The target is a ferritin/DPS domain-containing protein from Chlamydiia, and the sequence used here may be a single domain of it.

Target sequence: MTINLNLDQSVRQQIAQFLSLILSDTYVLYVKTQNFHWNLIDSRFYALHNFLEKQYKELAEATDELAERIRMLGEQAPGSLKQFLEMTSLKESDGDLGGDDMLQKLLKDHESICGHLRERIDQSSELGDEGTADLLIQRLRAHEKAAWMLRSHF

Starting binder, a 65-residue minibinder: GPNSPRDPNNPMAKTPAAKARRRELHRQIRRFKRLMRKAEERGDERGYQLFAATVAKLKEQLAQV

The predicted pose of the binder on its target:
């Protein structure tokens, strides 16, 4: 089947690889945020428990959006935990941490993803895929908001 | 064989379609090389590796046109 999005196949394959990197980071951060939500022991528990739940739910929804964009480009999305761990730039964490350490780790991860997103936005635009660039800009703003909210705890 | 469309001595290699394909491949190679250099300058090692692989793939395709 021929895919006519006015993007060459080499471009679509390259963009799908960018999205797969971001998807993998997003999925790992989703699991990490959920882990901290489950295992949090902190005097701010009521607020933080709800806050982290909202964050991981937003990340879960984002994984679907990223994976579907890969499929729209005609490429297979990565969909296994092994693939995500192999591709992610993030490090996993266990839940045996203090609340401030949990928040600091999440903050650093959101900031790292922002840096990656800025590169992938620029590269997607240069390749002529403004649809993907727009999606990644939306992700950038979401991660910047999350980072700001996390940073405001310090 | 020698009459294969991929044979560099094949007369089909001089058609307007083959010439247009070579021009497109050269254009794409320059494009990805530029992205590759930008990735290197910015320390984007993962981007650099992905672009380098794409350039290699395009060069192989060019050799077969």
């Amino acid at each position: 089947m021929t895919i006519n999005l006015n993007l060459d196949q080499s471009v679509r394959q390259q963009i799908a690889q960018f999205l797969s990197l971001i998807l993998s980071d997003t999925y790992v951060l989703y699991v990490k945020t959920q882990n901290f939500h489950w295992n949090l022991i902190d005097s701010r528990f009521y607020a933080l428990h709800n806050f982290l739940e909202k964050q991981y739910k937003e990340l879960a929804e984002a994984t679907d959006e990223l994976a579907e964009r890969i499929r729209m480009l005609g490429e297979q999305a990565p969909g296994s935990l092994k693939q995500f761990l192999e591709m992610t730039s993030l490090k996993e964490s266990d839940g045996d941490l203090g609340g401030d350490d949990m928040l600091q780790k999440l903050l650093k991860d959101h900031e790292s993803i922002c840096g990656h997103l800025r590169e992938r936005i620029d590269q997607s635009s240069e390749l002529g895929d403004e649809g993907t660039a727009d999606l990644l800009i939306q992700r950038l703003r979401a991660h910047e908001k999350a980072a700001w909210m996390l940073r405001s705890h310090f | 064989g020698p009459n294969s469309p991929r044979d560099p001595n094949n007369p089909m290699a001089k058609t307007p379609a083959a010439k247009a394909r070579r021009r497109e491949l050269h254009r794409q190679i320059r494009r990805f090389k530029r992205l590759m250099r930008k990735a290197e300058e910015r320390g984007d090692e993962r981007g650099y590796q992905l672009f380098a692989a794409t350039v290699a793939k395009l060069k192989e395709q060019l050799a077969q046109v």

The site on the target is mostly helical. One stretch runs from Ser10 to Asp25 and another from His116 to Leu127, with Asp8 and the Met87 to Ser89 segment nearby. The binder faces it with two helices and the loop that joins them.

All structures and binding effects described here are computed, not measured. Each trial makes one or two swaps in the binder and is compared with the parent sequence, the best design up to that point.

## Trial 1: Position 51

What does Phe51→Trp do in the binder's second helix? It is expected to reduce affinity. Phe51 rests against the target's Gln14, Phe18 and Gln123, whereas the tryptophan variant cannot be placed reliably on the target. The larger ring system may need more room than these residues leave.

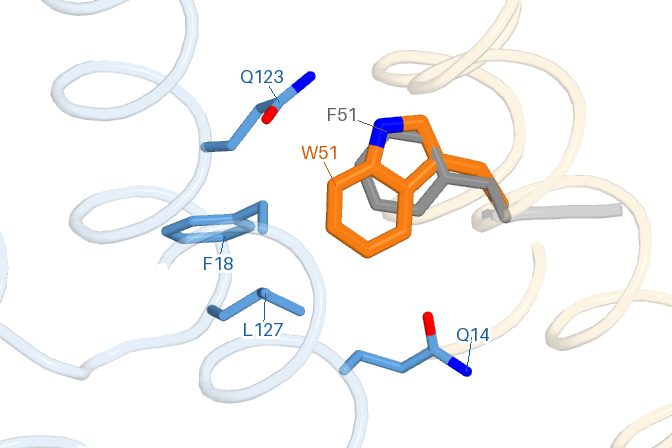
Phe51→Trp beside target Gln14, Phe18, Gln123 and Leu127, with the old side chain gray, the new one orange and the target's residues blue. Only one of the repeated predictions is pictured each time, with dashes for its possible hydrogen bonds; the text counts only contacts that most of the models share.

## Trial 2: Position 44

How does the binder's connecting loop respond to Asp44→Leu? Predicted binding is much weaker. Asp44 sits near the like-charged Glu119 of the target, but it also forms a salt bridge with Arg120 and a hydrogen bond with Gln123. Leucine can make neither bond, and no dependable binding arrangement emerges. Those bonds seem to outweigh the nearby repulsion.

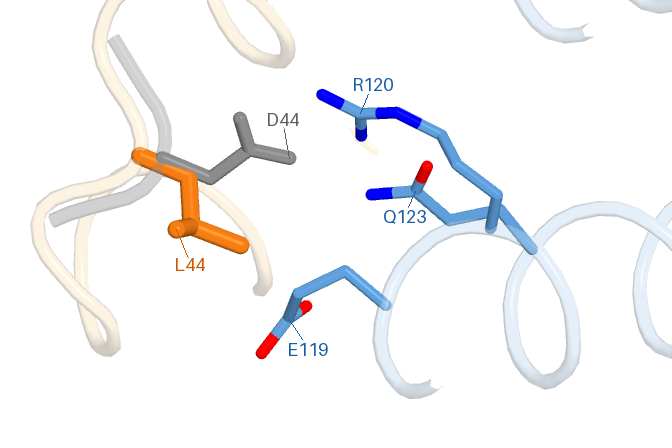
Asp44→Leu, laid onto the earlier design's pose, with target Glu119, Arg120 and Gln123.

## Trial 3: Position 50

What follows from Leu50→Tyr in the second helix? The swap is predicted to diminish binding. Leu50 lies against the target's Gln17 and Phe18, and with tyrosine the binder's placement becomes uncertain. A rigid ring tipped with a hydroxyl may fit this surface less well than a branched aliphatic side chain.

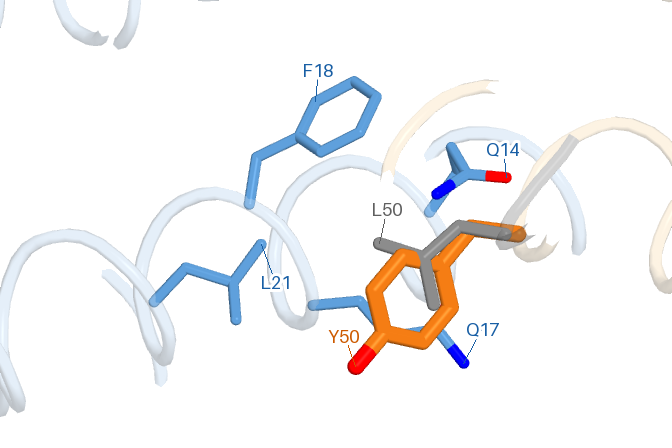
Leu50→Tyr near target Gln14, Gln17, Phe18 and Leu21.

## Trial 4: Position 50 again

And what about Leu50→Gln? This is also expected to reduce affinity, and the modelled complex is again unreliable. Glutamine is close to leucine in size, so bulk cannot explain both results. The surface around the target's Phe18 probably prefers a side chain that is nonpolar as well as compact.

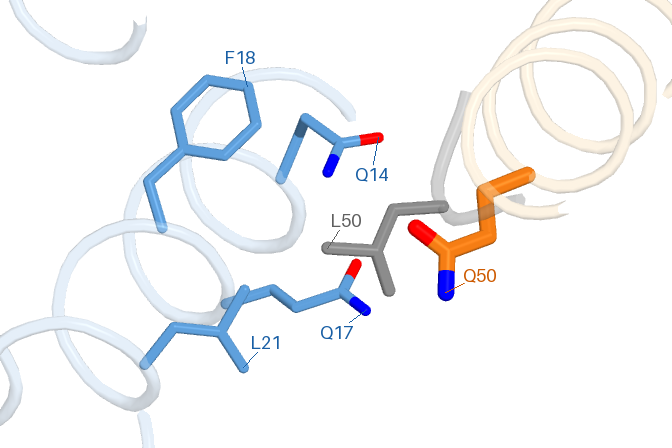
Leu50→Gln among target Gln14, Gln17, Phe18 and Leu21.

## Trial 5: Position 41

What happens with Glu41→Arg, late in the first helix? Predicted binding is stronger, and the swap joins the parent sequence. Neither side chain keeps up a contact with the target, so direct contacts do not explain the gain. Nearby, however, the binder's Lys38 acquires a salt bridge with the target's Asp122. Reversing the charge may free Lys38 to reach across, or may simply suit this acidic part of the target.

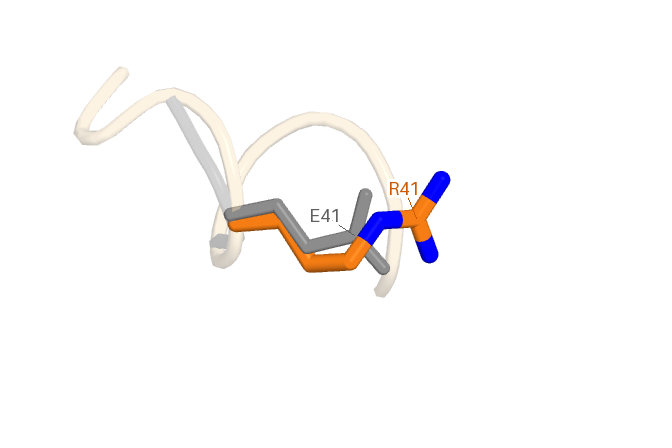
Glu41→Arg, with no target residue close enough to be drawn.

## Trial 6: Positions 44 and 57

How do Asp44→Asn and Lys57→Leu fare together? The pair is predicted to diminish binding sharply. Asparagine keeps the shape of Asp44 but lacks the charge for its salt bridge with the target's Arg120. In the second helix, leucine cannot replace the hydrogen bond from Lys57 to the target's Gln13. The variant finds no convincing position, and although trial 2 casts suspicion on position 44, the two effects cannot be separated.

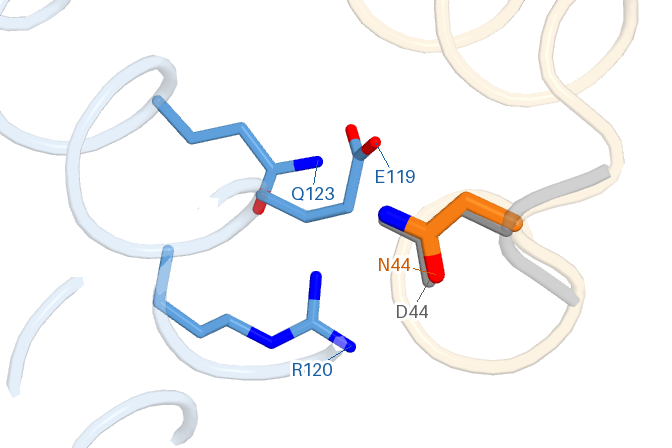
Asp44→Asn, laid onto the earlier design's pose, beside target Glu119, Arg120 and Gln123.

## Trial 7: Position 35

What is the effect of Leu35→Glu in the first helix? It is expected to reduce affinity greatly. Leu35 nestles against the target's Glu126 and Leu127. Glutamate would bring a negative charge to an acidic neighbour and a nonpolar one, a poor match for both, and the binder no longer docks convincingly.

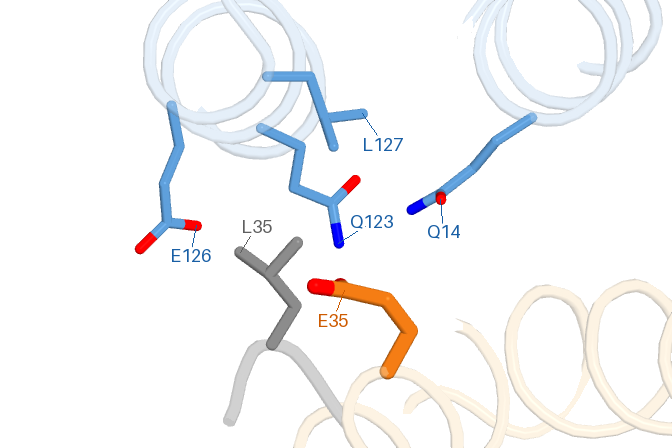
Leu35→Glu with target Gln14, Gln123, Glu126 and Leu127.

## Trial 8: Position 35 again

Does the opposite charge, Leu35→Arg, behave differently? No, predicted binding is again far weaker, with no trustworthy placement. Arginine could in principle pair with the target's Glu126, so repulsion cannot account for both losses. The likelier shared cause is the removal of leucine's hydrophobic contact with Leu127.

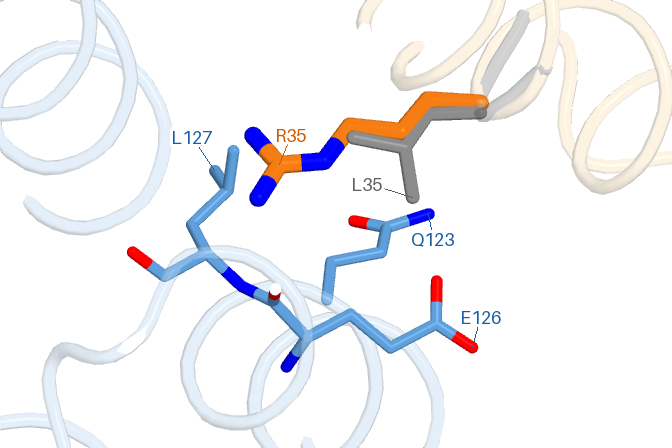
Leu35→Arg, laid onto the earlier design's pose, near target Gln123, Glu126 and Leu127.

## Trial 9: Positions 24 and 31

What comes of Glu24→Leu with Arg31→Leu, both in the first helix? Together they are predicted to boost binding, and both enter the parent sequence. Glu24 lies close to the target's like-charged Asp8, which the neutral Leu24 only grazes. Arg31 leans on the target's Leu127 and hydrogen bonds to the backbone of Glu126 and Leu127, while Leu31 keeps just the nonpolar contact. Less repulsion, a better hydrophobic match or both could be responsible.

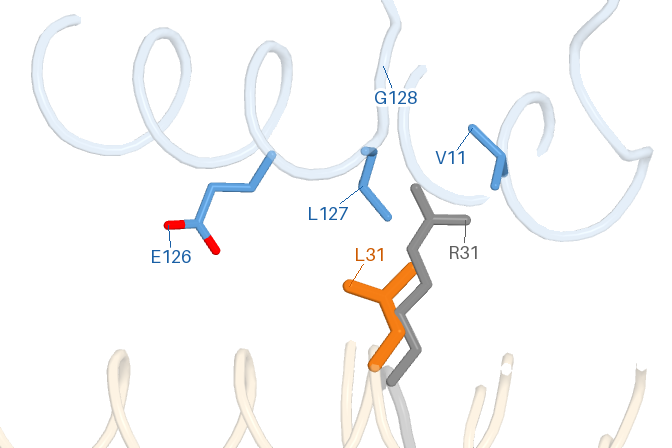
Arg31→Leu beside target Val11, Glu126, Leu127 and Gly128.

## Trial 10: Positions 24 and 57

How does the design respond to Leu24→Glu plus Lys57→Glu? Predicted binding is weaker. Glu24 puts a negative charge back beside the target's Asp8. Lys57 has no lasting target contact in this parent sequence, and Glu57 merely brushes Gln13. Renewed repulsion at position 24 would agree with trial 9, though the second swap may contribute too.

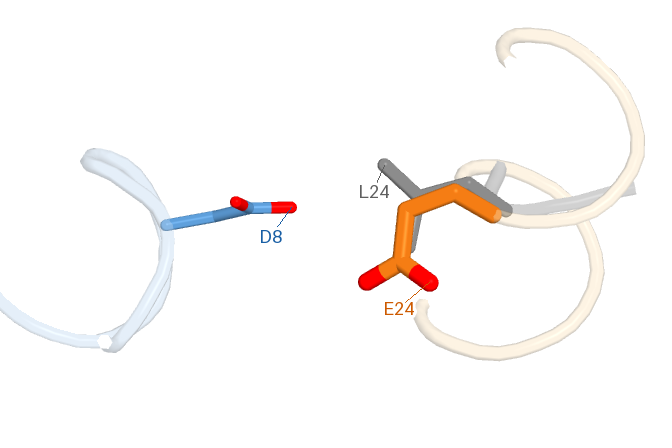
Leu24→Glu next to target Asp8.

## Trial 11: Positions 28 and 34

What do Gln28→Glu and Arg34→Gln do in the first helix? They are expected to reduce affinity. In the parent sequence, Gln28 hydrogen bonds to the target's Asp8 and Ser10, and Arg34 forms a salt bridge with Glu126. The variant sits differently on the target, with Glu28 pairing with Arg120 and Gln34 holding no regular contact. The new salt bridge belongs to a rearranged interface and apparently does not repay what is lost.

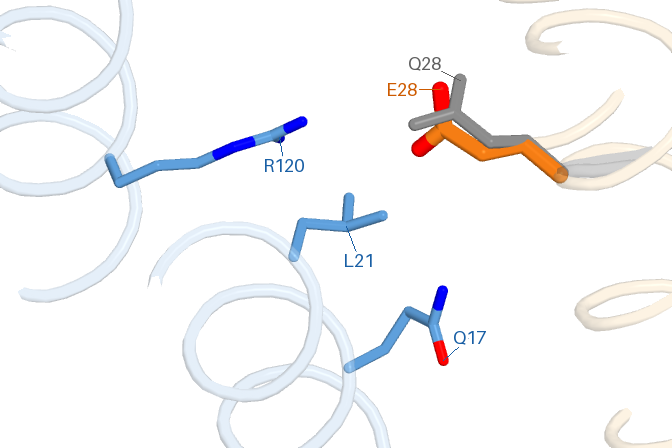
Gln28→Glu, with the old binder laid onto the new pose, near target Gln17, Leu21 and Arg120.

## Trial 12: Positions 28 and 51

Where does Gln28→Leu with Phe51→Tyr lead? Predicted binding is much weaker, and the binder's position is left in doubt. Leucine cannot form the hydrogen bonds that Gln28 makes to the target's Asp8 and Ser10. Tyrosine adds a hydroxyl to a ring already lying against Gln14, Phe18 and Gln123. Either swap could be the cause.

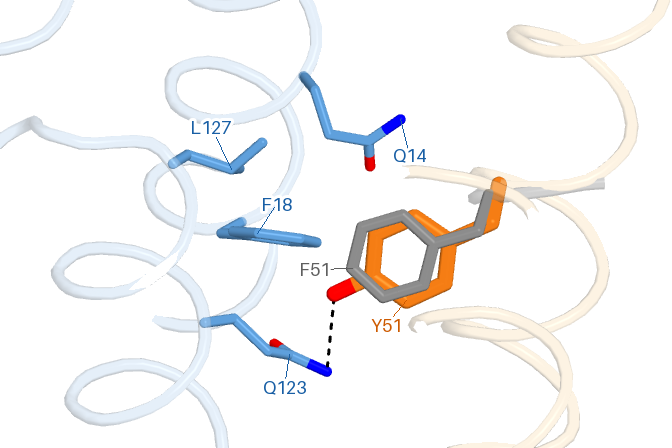
Phe51→Tyr among target Gln14, Phe18, Gln123 and Leu127.

## Trial 13: Positions 51 and 54

What about Phe51→Ser with Thr54→His, both in the second helix? The pair is predicted to diminish binding severely. Ser51 hardly reaches the target's Gln14 and Phe18, and the contact with Gln123 is gone. His54 gives up threonine's hydrogen bond to Gln14, instead pressing against Ser10 and Gln14 and hydrogen bonding to Ser10.

Elsewhere, the binder's Arg46 gains a salt bridge with the target's Asp25 and a contact with Ser89, while nearing the like-charged Arg120. New contacts evidently do not guarantee a better prediction, and this trial cannot tell which swap does the damage.

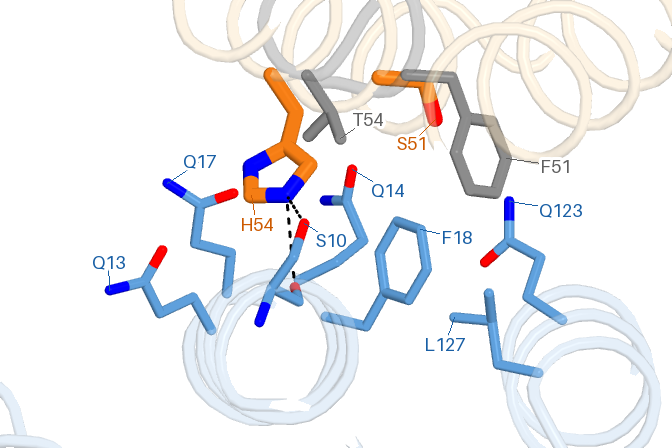
Thr54→His and Phe51→Ser with target Ser10, Gln13, Gln14, Gln17, Phe18, Gln123 and Leu127.

## Trial 14: Position 51

What does Phe51→Leu do by itself? It is expected to enhance affinity greatly, and it passes into the parent sequence. Leu51 keeps the contacts with the target's Gln14 and Phe18 and lets go of Gln123. The binder's Arg46 again reaches Asp25 and Ser89 and approaches Arg120.

Since the same Arg46 contacts appear in trial 13, they cannot be the whole explanation. Removing the ring may let the second helix settle more comfortably while leucine still covers Phe18.

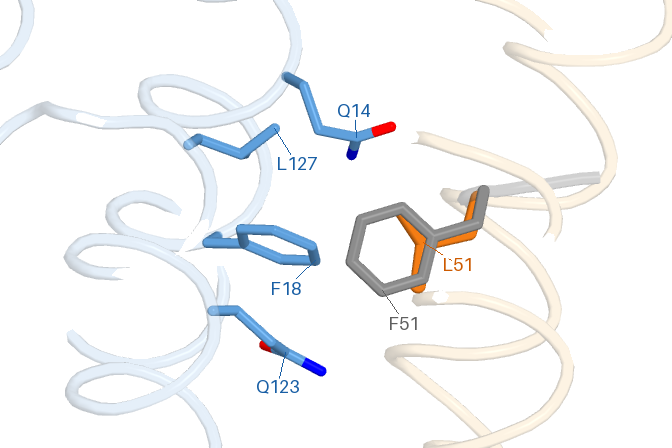
Phe51→Leu beside target Gln14, Phe18, Gln123 and Leu127.

## Trial 15: Position 47

How does the second helix take Gly47→Tyr? Predicted binding is far weaker. Gly47 makes only glancing contact with the target's Phe18, Leu21, Arg120 and Gln123, and the tyrosine variant has no credible docked arrangement. Light contact need not mean spare room: glycine may be what allows the helix to lie so close.

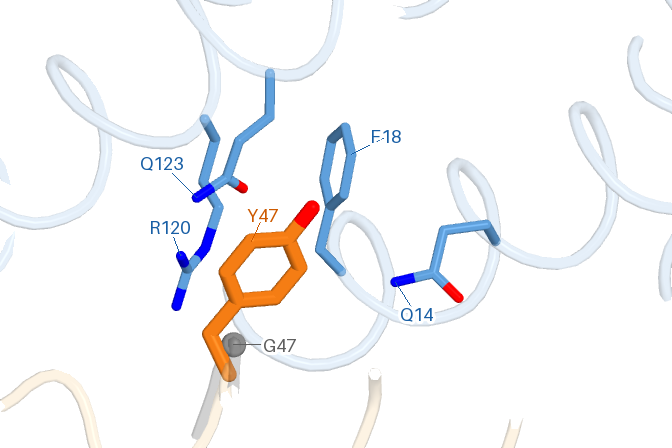
Gly47→Tyr near target Gln14, Phe18, Arg120 and Gln123.

## Trial 16: Positions 46 and 51

What results from Arg46→Gln with Leu51→Thr? Predicted binding is about the same, and the parent sequence stands. Like arginine, Gln46 touches the target's Leu21 and hydrogen bonds to the backbone of Met87. It loses the Asp25 salt bridge and the Ser89 contact, but escapes the like charge of Arg120. Thr51 keeps Phe18 and drops Gln14, while the binder's Arg42 no longer lies snugly against Glu119.

Gains and losses may cancel here. At least in this combination, the Asp25 bridge is dispensable and position 51 tolerates a small side chain.

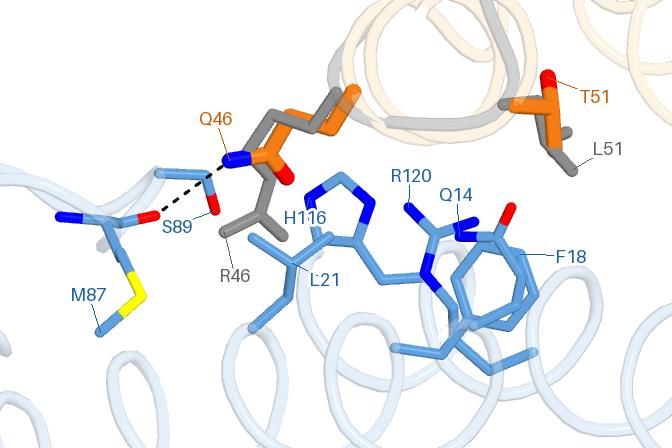
Arg46→Gln and Leu51→Thr with target Gln14, Phe18, Leu21, Met87, Ser89, His116 and Arg120.

## Trial 17: Position 54

What is the effect of Thr54→Phe? It is expected to reduce affinity markedly. Threonine's hydroxyl hydrogen bonds to the target's Gln14, whereas phenylalanine lies across Ser10, Gln13 and Gln14 without that bond. This polar patch appears to favor a small hydrogen-bonding partner over a ring, which suggests that His54 may also contribute to the loss in trial 13.

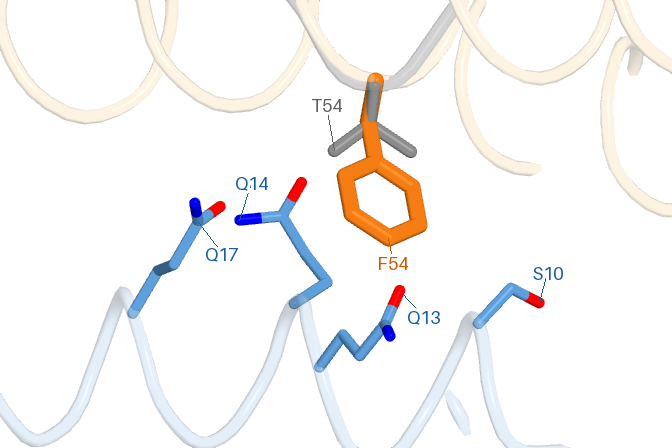
Thr54→Phe against target Ser10, Gln13, Gln14 and Gln17.

## Trial 18: Position 50

What happens with Leu50→Lys? The swap is predicted to diminish binding heavily. In this parent sequence, Leu50 covers the target's Leu21 as well as Gln17 and Phe18, and lysine leaves the complex poorly defined. Placing a charge on this largely nonpolar surface is probably costly, in keeping with the tyrosine and glutamine results.

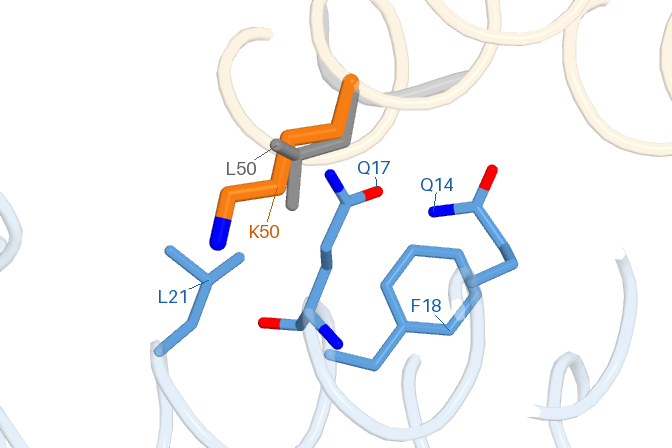
Leu50→Lys, laid onto the earlier design's pose, with target Gln14, Gln17, Phe18 and Leu21.

## Trial 19: Position 42

How does Arg42→Asn fare at the end of the first helix? Predicted affinity is essentially unchanged, and the swap is not carried forward. Arg42 lies along the target's Glu119 and forms salt bridges with Glu119 and Asp122. Asn42 stays against Glu119 and hydrogen bonds to it. A neutral polar contact seems sufficient, perhaps because the binder's Lys38 also pairs with Asp122.

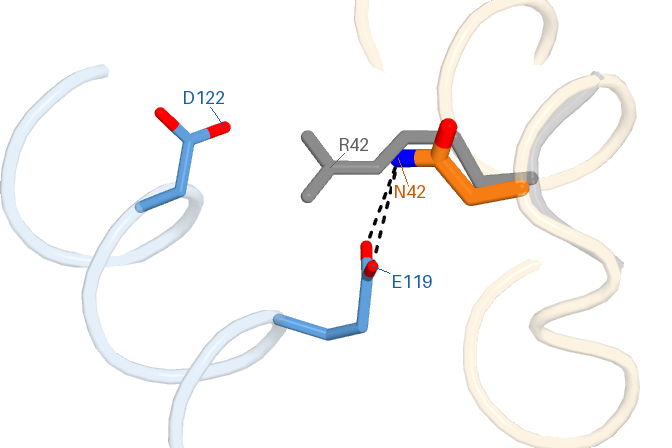
Arg42→Asn beside target Glu119 and Asp122.

## What the predictions favor

The best design overall comes from trial 14 and carries Glu24→Leu, Arg31→Leu, Glu41→Arg and Phe51→Leu. Its predicted binding is far stronger than that of the starting binder, and its interface is modelled with confidence.

Final sequence: GPNSPRDPNNPMAKTPAAKARRRLLHRQIRLFKRLMRKAERRGDERGYQLLAATVAKLKEQLAQV

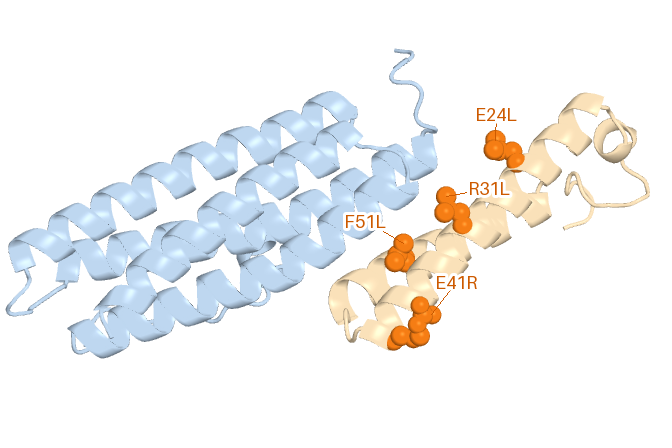
The whole final complex, with the target pale blue, the binder pale orange and the side chains that differ from the start as orange spheres.

The predictions favor compact nonpolar side chains over the target's hydrophobic patches. The binder's Leu50 and Leu51 cover the surface around Phe18, while Leu31 and Leu35 meet Leu127. Phe32, which no trial changes, spans the target's Ser10, Val11, Gln14 and Leu127.

Around these contacts, they favor matched polar partners: the binder's Asp44 for the target's Arg120 and Gln123, and Thr54 for Gln14. Gln28, facing Asp8 and Ser10, also looks worth keeping, though it is only changed alongside other swaps. Positive charge suits the acidic edge formed by Glu119, Asp122 and Glu126, where the binder offers Arg34, Lys38 and Arg42, with Arg41 nearby. Positions 42 and 46 appear more forgiving and can take neutral amides.

The predictions argue against charge at binder position 35, polar or charged side chains at 50, and loss of the aspartate at 44. They also disfavor aromatic rings at 47, 50, 51 and 54 and, less certainly, a negative charge at 24 beside the target's Asp8.